# Designing a minibinder against a Campylobacter transcriptional regulator

The target was a winged helix-turn-helix transcriptional regulator from an unclassified Campylobacter. Its binding site spanned a helical surface and the neighboring strands and loops.

Target sequence: MQINMNNVTCPLQIAANMINGKWKSIIIFQLSLGNSSLSKLQKDIIGISQKMLLEHLNQLRENGLVDKITYDGYPLKVEYFLTNRGKQMLKAIIIFQEIGIEVLKEKKLFNALNEKSLSYIRKSK

Starting minibinder, 92 residues: MDRAEIFARLFGPDADPAEIERALREVARAYEAKGEPPEDEDDVFDLMHDVIKRVRGEDEAGLIMMDLFDEIGPDEASELARRALEILEASQ

Modelled complex:
Amino acid sequence: MQINMNNVTCPLQIAANMINGKWKSIIIFQLSLGNSSLSKLQKDIIGISQKMLLEHLNQLRENGLVDKITYDGYPLKVEYFLTNRGKQMLKAIIIFQEIGIEVLKEKKLFNALNEKSLSYIRKSK
Amino acid sequence: MDRAEIFARLFGPDADPAEIERALREVARAYEAKGEPPEDEDDVFDLMHDVIKRVRGEDEAGLIMMDLFDEIGPDEASELARRALEILEASQ
């Protein structure tokens, strides 16, 4: 049986595409720690540009993993949060993280992580 | 898209041009103080986003850029930011 990304008939490919790339799983993990503003997310995710964060949040919203709440008032406040689908995806992301940590320990590369990677790994704990 | 349309889209239809130019000068000084002037398209986008933040506030600036991404996509939004910066720099 052939699985074809262009036909998008495979549930595994659909789910994997929702969190592809460097930043999407990290953003989901950060939002699991609490709802957040755009600027707090950028501050907490070392190395992400504002453009990259906006672009990835837009994609996560399109896929129903993240949404936002706008609070009327002075000043205007906006919070991003995980939807129910986003919380389901988080369970898989945690398993991915556990596997990644195990591999790093086996290869004795844990001390070789750059400061950016260590930063958000420590916050996730 | 002309100057008035670009500025209305990024800063709102009622934004004061003098306030926008002042915000650009403040952001540009901050980048110069860091010793790392904007070099690529992402840097230019981030600089313009910082200008919008100073004029509209952080949360509204995020909504403006998010709406822009929804309407025209990230590539065209980046081009709009670049054009806005060119117009502002030409006016000093």

At the start, binder helix 3 lay against target S49, Q50 and K51, while helix 4 covered target L54 and reached the strands at K68, V78 and Y80. Nothing was measured: all structures and outcomes here were computed predictions. Every change was made to the binder.

Round 1. The changes were D to M at position 42, D to Y at 46, L to P at 63 and F to W at 69. Predicted binding declined steeply, and the set was discarded. Binder D42 had formed a salt bridge with target K51, D46 had hydrogen-bonded to the target backbone at Q50 and K51, and binder L63 and F69 had supplied packing. The variant could not be placed reliably. Lost polar bonds or a proline within helix 4 could have been responsible.

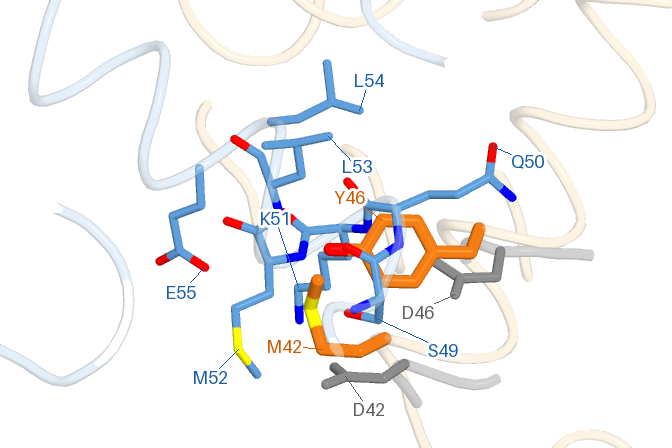
D to Y at 46 and D to M at 42, overlaid on the earlier pose, with old side chains gray, new ones orange and target S49 through E55 blue. Throughout, dashed lines are the polar contacts of just the one model drawn; only those that persist from model to model count as bonds in the text.

Round 2. With D to E at position 42 and L to N at 63, the binder was predicted to bind more readily. Binder E42 traded the salt bridge for a hydrogen bond to target S49 and packing against S49 and K51. Position 63 went from resting on target K68 and V78 to hydrogen-bonding with K68, while binder S78 lost its bond to target K51. Glutamate's reach or asparagine's polarity may have helped, and both were carried forward.

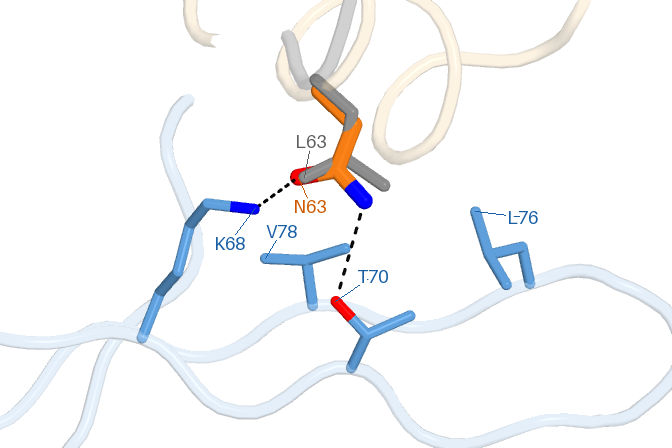
L to N at 63, with target K68, T70, L76 and V78.

Round 3. Relative to the best design so far, D to N at position 46, D to S at 59, E to Q at 60 and F to A at 69 seemed, in the prediction, to strongly disfavor complex formation. No dependable pose emerged, and the set was dropped. Besides altering the backbone-binding aspartate, it changed residues touching target L76 through V78 and removed a ring lying on target L54, E55 and N58. The separate costs remained unknown.

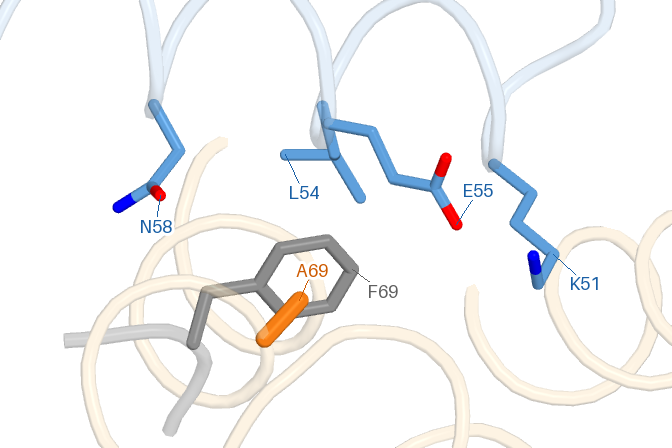
F to A at 69, overlaid on the earlier pose, with target K51, L54, E55 and N58.

Round 4. A to E at position 33 was likely a wash for predicted binding, and was not kept. This position lay on helix 2, where neither residue made lasting contact with the target.

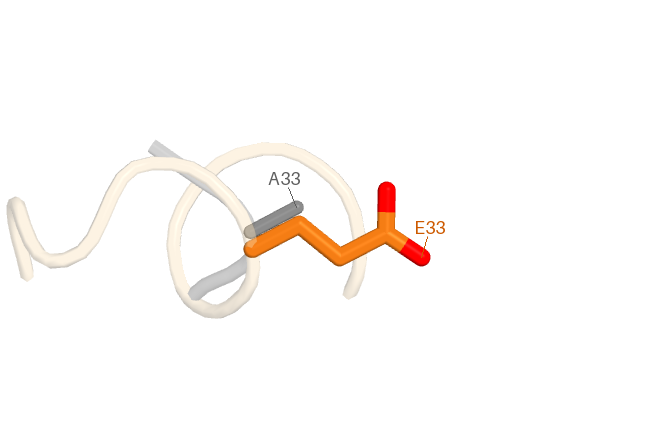
A to E at 33, with no target residue near enough to draw.

Round 5. The variant with D to T at position 46 was expected to bind far less tightly than the best design so far. It had no reliable pose, and aspartate stayed. Binder D46 had hydrogen-bonded to the backbone of target Q50 and K51, at the start of a helix. Exposed backbone NH groups in such places suit a carboxylate, which neutral, branched threonine probably could not replace.

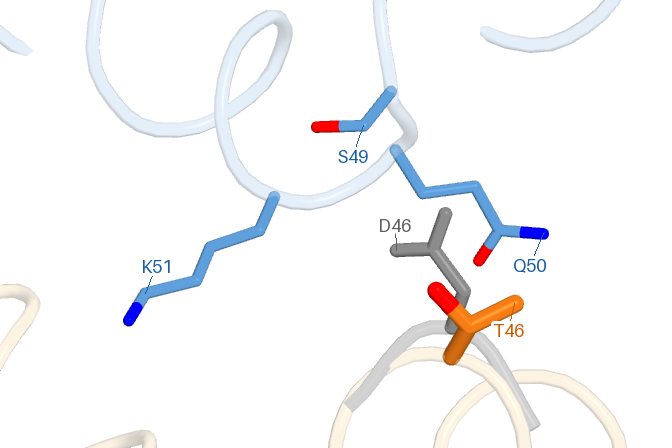
D to T at 46, with target S49, Q50 and K51.

Round 6. Modelled against the target, K to Y at position 53 with M to W at 66 gave a large loss in predicted affinity and was rejected. Binder K53 had hydrogen-bonded to target Q50, and binder M66 had nestled among target L54, L57, N58, R61 and Y80. Rigid rings may have fitted poorly where flexible chains had been, but the variant's placement was too uncertain to tell.

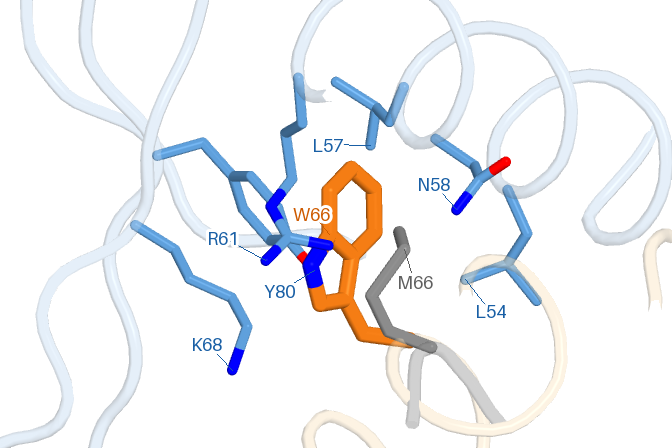
M to W at 66, overlaid on the earlier pose, with target L54, L57, N58, R61, K68 and Y80.

Round 7. The binder received E to G at position 42 and S to Y at 78. The predicted outcome was a sharp decline in binding, so neither was kept. Glycine removed the side chain that had engaged target S49 and K51, while tyrosine added bulk where serine had only grazed K51. Either could explain why no trustworthy pose was found.

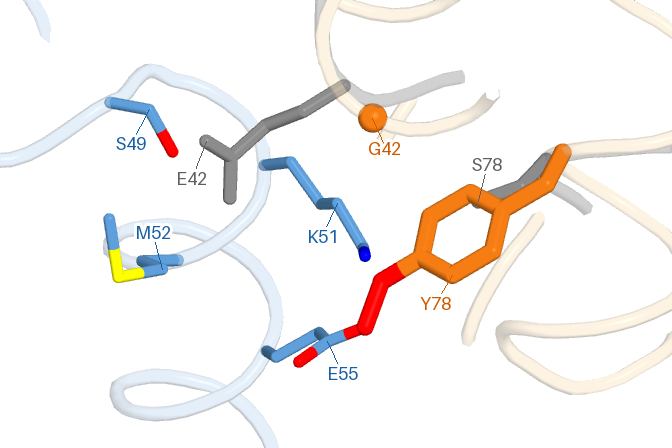
E to G at 42 and S to Y at 78, with target S49, K51, M52 and E55.

Round 8. Given G to W at position 62, the binder was predicted to bind more readily, and the change was kept. Glycine on helix 4 had scarcely reached target L38 and L54, whereas tryptophan lay against both, as well as S39, Q42, Q50 and L53. The broad indole ring apparently filled unused space, outweighing the loss of binder D59's contacts with target K77 and V78.

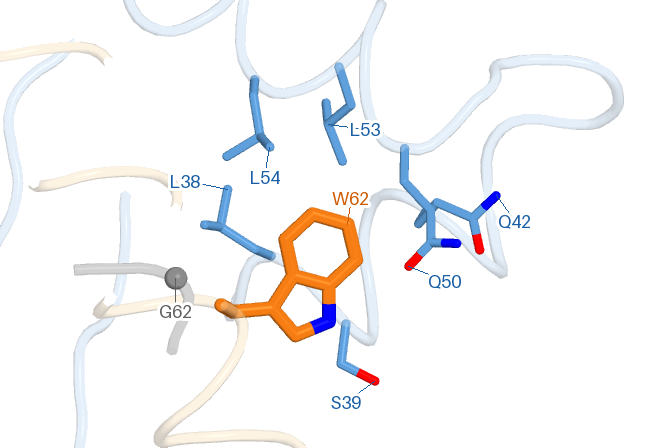
G to W at 62, with target L38, S39, Q42, Q50, L53 and L54.

Round 9. Compared with the best design so far, D to E at position 46 appeared to disfavor the modelled complex heavily, and was discarded. Glutamate still touched target Q50 but lost the bonds to the Q50 and K51 backbone. Binder K53 and E58 also lost their hydrogen bonds to target Q50 and S39, respectively. Since the charge was unchanged, aspartate's exact length probably mattered.

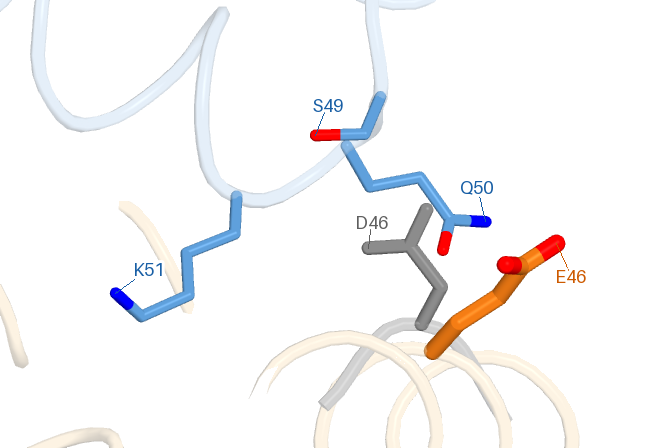
D to E at 46, with target S49, Q50 and K51.

Round 10. Together, V to K at position 44, H to L at 49, A to G at 61 and M to Q at 66 were likely an improvement in predicted binding, and all were carried forward. Positions 44 and 61 had no persistent target contact before or after. Position 49 kept its packing on target Q50 but gave up a hydrogen bond. Position 66 exchanged broad packing for a hydrogen bond to target Y80, while still touching L54. Binder W62 gained a hydrogen bond to target S39 and lost contact with L53. No single change could be credited.

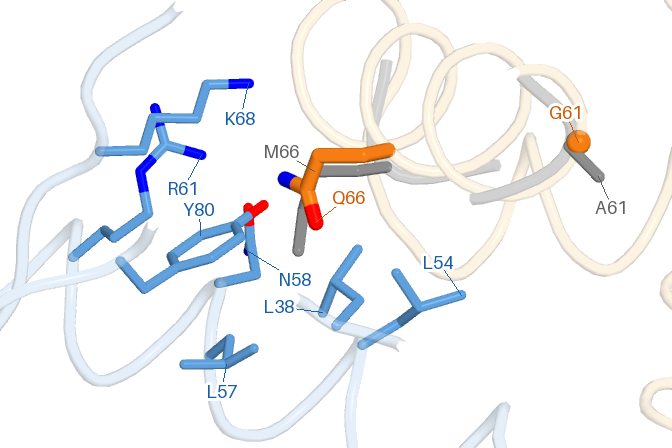
M to Q at 66 and A to G at 61, with target residues including L38, L54, L57 and Y80.

Round 11. The variant with K to E at position 53 was expected to bind much less tightly than the best design so far, so lysine stayed. Lysine had donated a hydrogen bond to target Q50, whereas glutamate made no stable contact. Binder E58 also lost its bond to target S39, although binder D59 gained one. A long hydrogen-bond donor seemed to suit this spot better than a shorter acid.

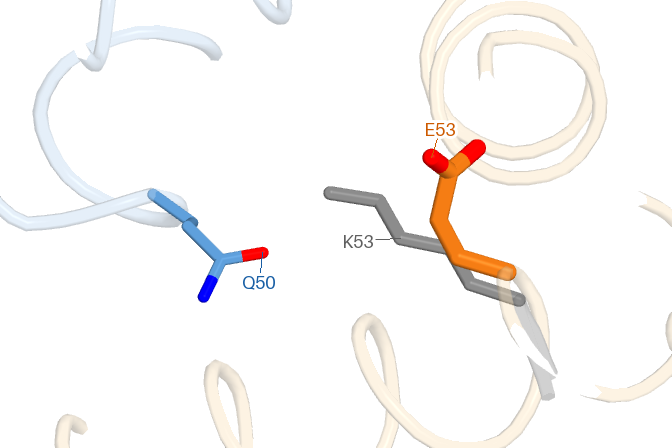
K to E at 53, with target Q50.

Round 12. Assessed against the target, F to I at position 45 with Q to E at 66 showed a loss in computed affinity and was dropped. Binder E66 kept the bond to target Y80 and added a salt bridge with K68. However, binder I45 lacked phenylalanine's contact with target L54, and binder M65 lost that contact too. Poorer cover of this leucine may have outweighed the new charge pair.

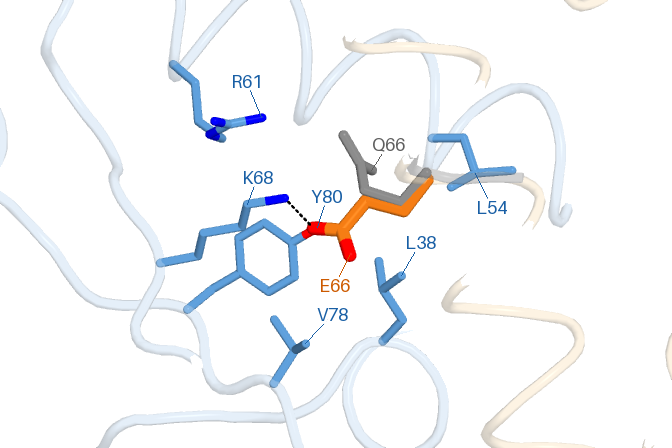
Q to E at 66, with target L38, L54, R61, K68, V78 and Y80.

Round 13. The changes were E to Y at position 41, F to I at 45, K to R at 53 and E to L at 58. Predicted binding fell greatly, and none was retained. Position 41 had made no steady contact, but 45 had covered target K51 and L54, and 53 and 58 had hydrogen-bonded to target Q50 and S39. Without a credible pose, the contacts could not identify the cause.

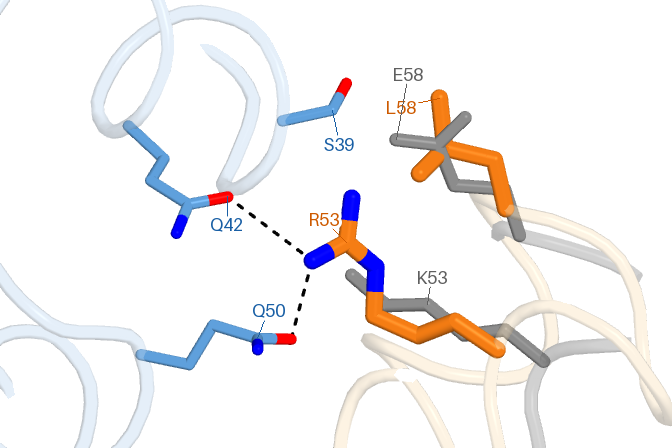
K to R at 53 and E to L at 58, with target S39, Q42 and Q50.

Round 14. P to Q at position 74 likely made little difference to predicted binding, and proline stayed. On helix 5, proline had only brushed target E55 and N58, whereas glutamine packed against E55. Binder Q66 and F69 also gained contacts with target N58. The contacts did not explain why these additions brought no benefit.

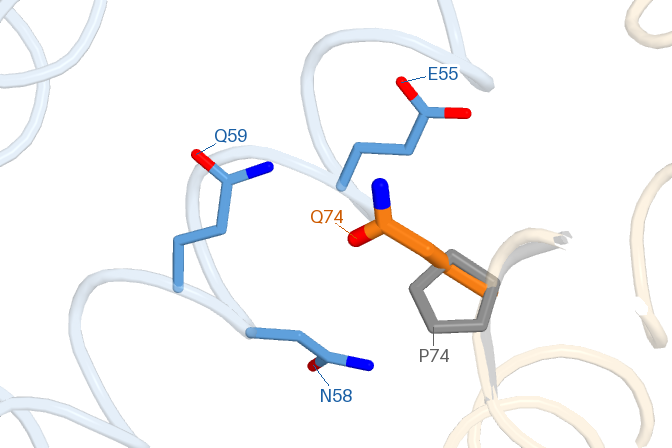
P to Q at 74, with target E55, N58 and Q59.

Round 15. The variant with Q to I at position 66 was expected to bind about as well as the best design so far, and was not adopted. Isoleucine gave up glutamine's contacts with target L54 and Y80 and settled against L38, K68 and V78. Nonpolar packing apparently compensated for the lost hydrogen bond.

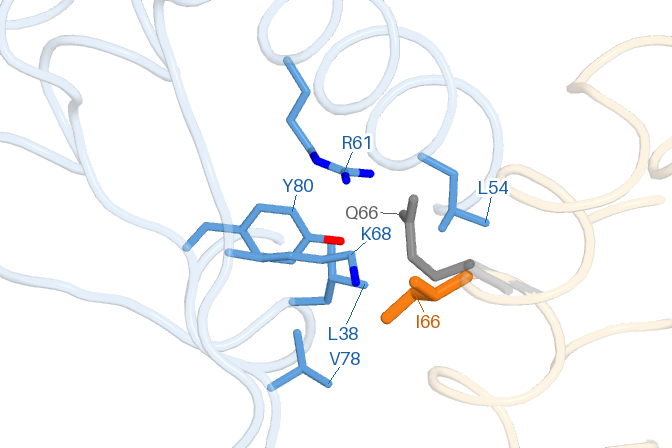
Q to I at 66, with target L38, L54, R61, K68, V78 and Y80.

Round 16. Modelled together, L to I at position 49, D to H at 50, E to Q at 58 and M to I at 65 gave a large loss in predicted affinity and were rejected. Positions 49, 58 and 65 kept their contacts, but binder H50 lost aspartate's hydrogen bond to target Q50. Binder E42 lost packing on target S49 and M52, and binder F45 on target L54. These losses along helix 3 plausibly outweighed the contacts gained elsewhere.

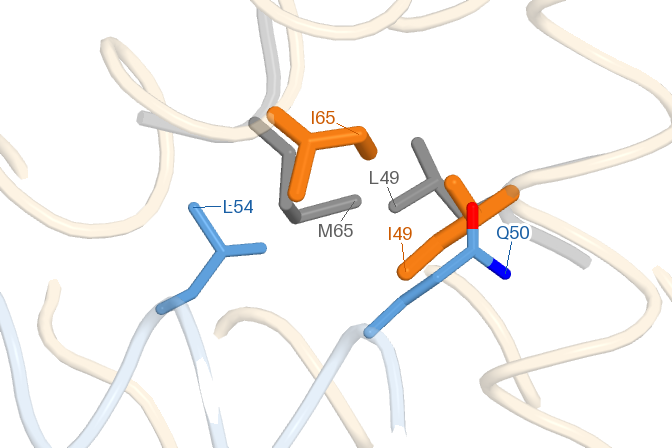
L to I at 49 and M to I at 65, with target Q50 and L54.

The best design overall came from round 10 and was predicted to bind far better than the start, with a confidently modelled interface. Its new residues were E42, K44, L49, G61, W62, N63 and Q66.

Final sequence: MDRAEIFARLFGPDADPAEIERALREVARAYEAKGEPPEDEEDKFDLMLDVIKRVRGEDEGWNIMQDLFDEIGPDEASELARRALEILEASQ

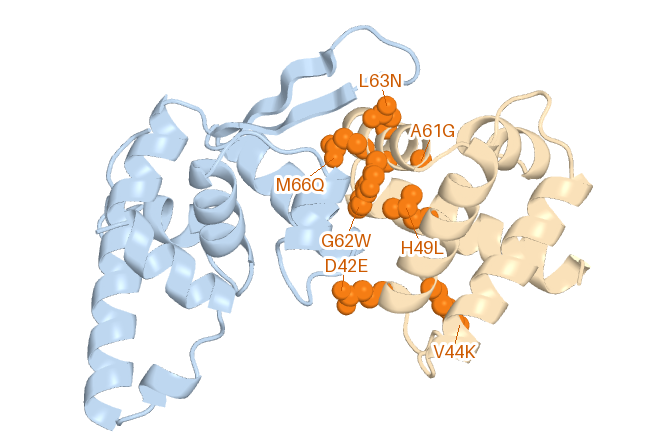
The final complex, with the target pale blue, the binder pale orange and side chains differing from the start as orange spheres.

The predictions favored a binder that surrounded target Q50 with polar partners and covered target L54 with nonpolar ones. On binder helix 3, that meant aspartate at 46 to meet the target backbone and lysine at 53 to bond with target Q50, probably supported by binder E42 and D50. On helix 4, tryptophan at 62 gave the only gain traced to a single change. Binder F45, M65 and F69 covered target L54, and binder E58 bonded to target S39, although none was tested alone. Position 66 accepted either glutamine or isoleucine, and the changes at 33 and 74 mattered little. The predictions argued against replacing binder D46, even with glutamate, against reversing the charge at 53 and, more tentatively, against uncovering target L54.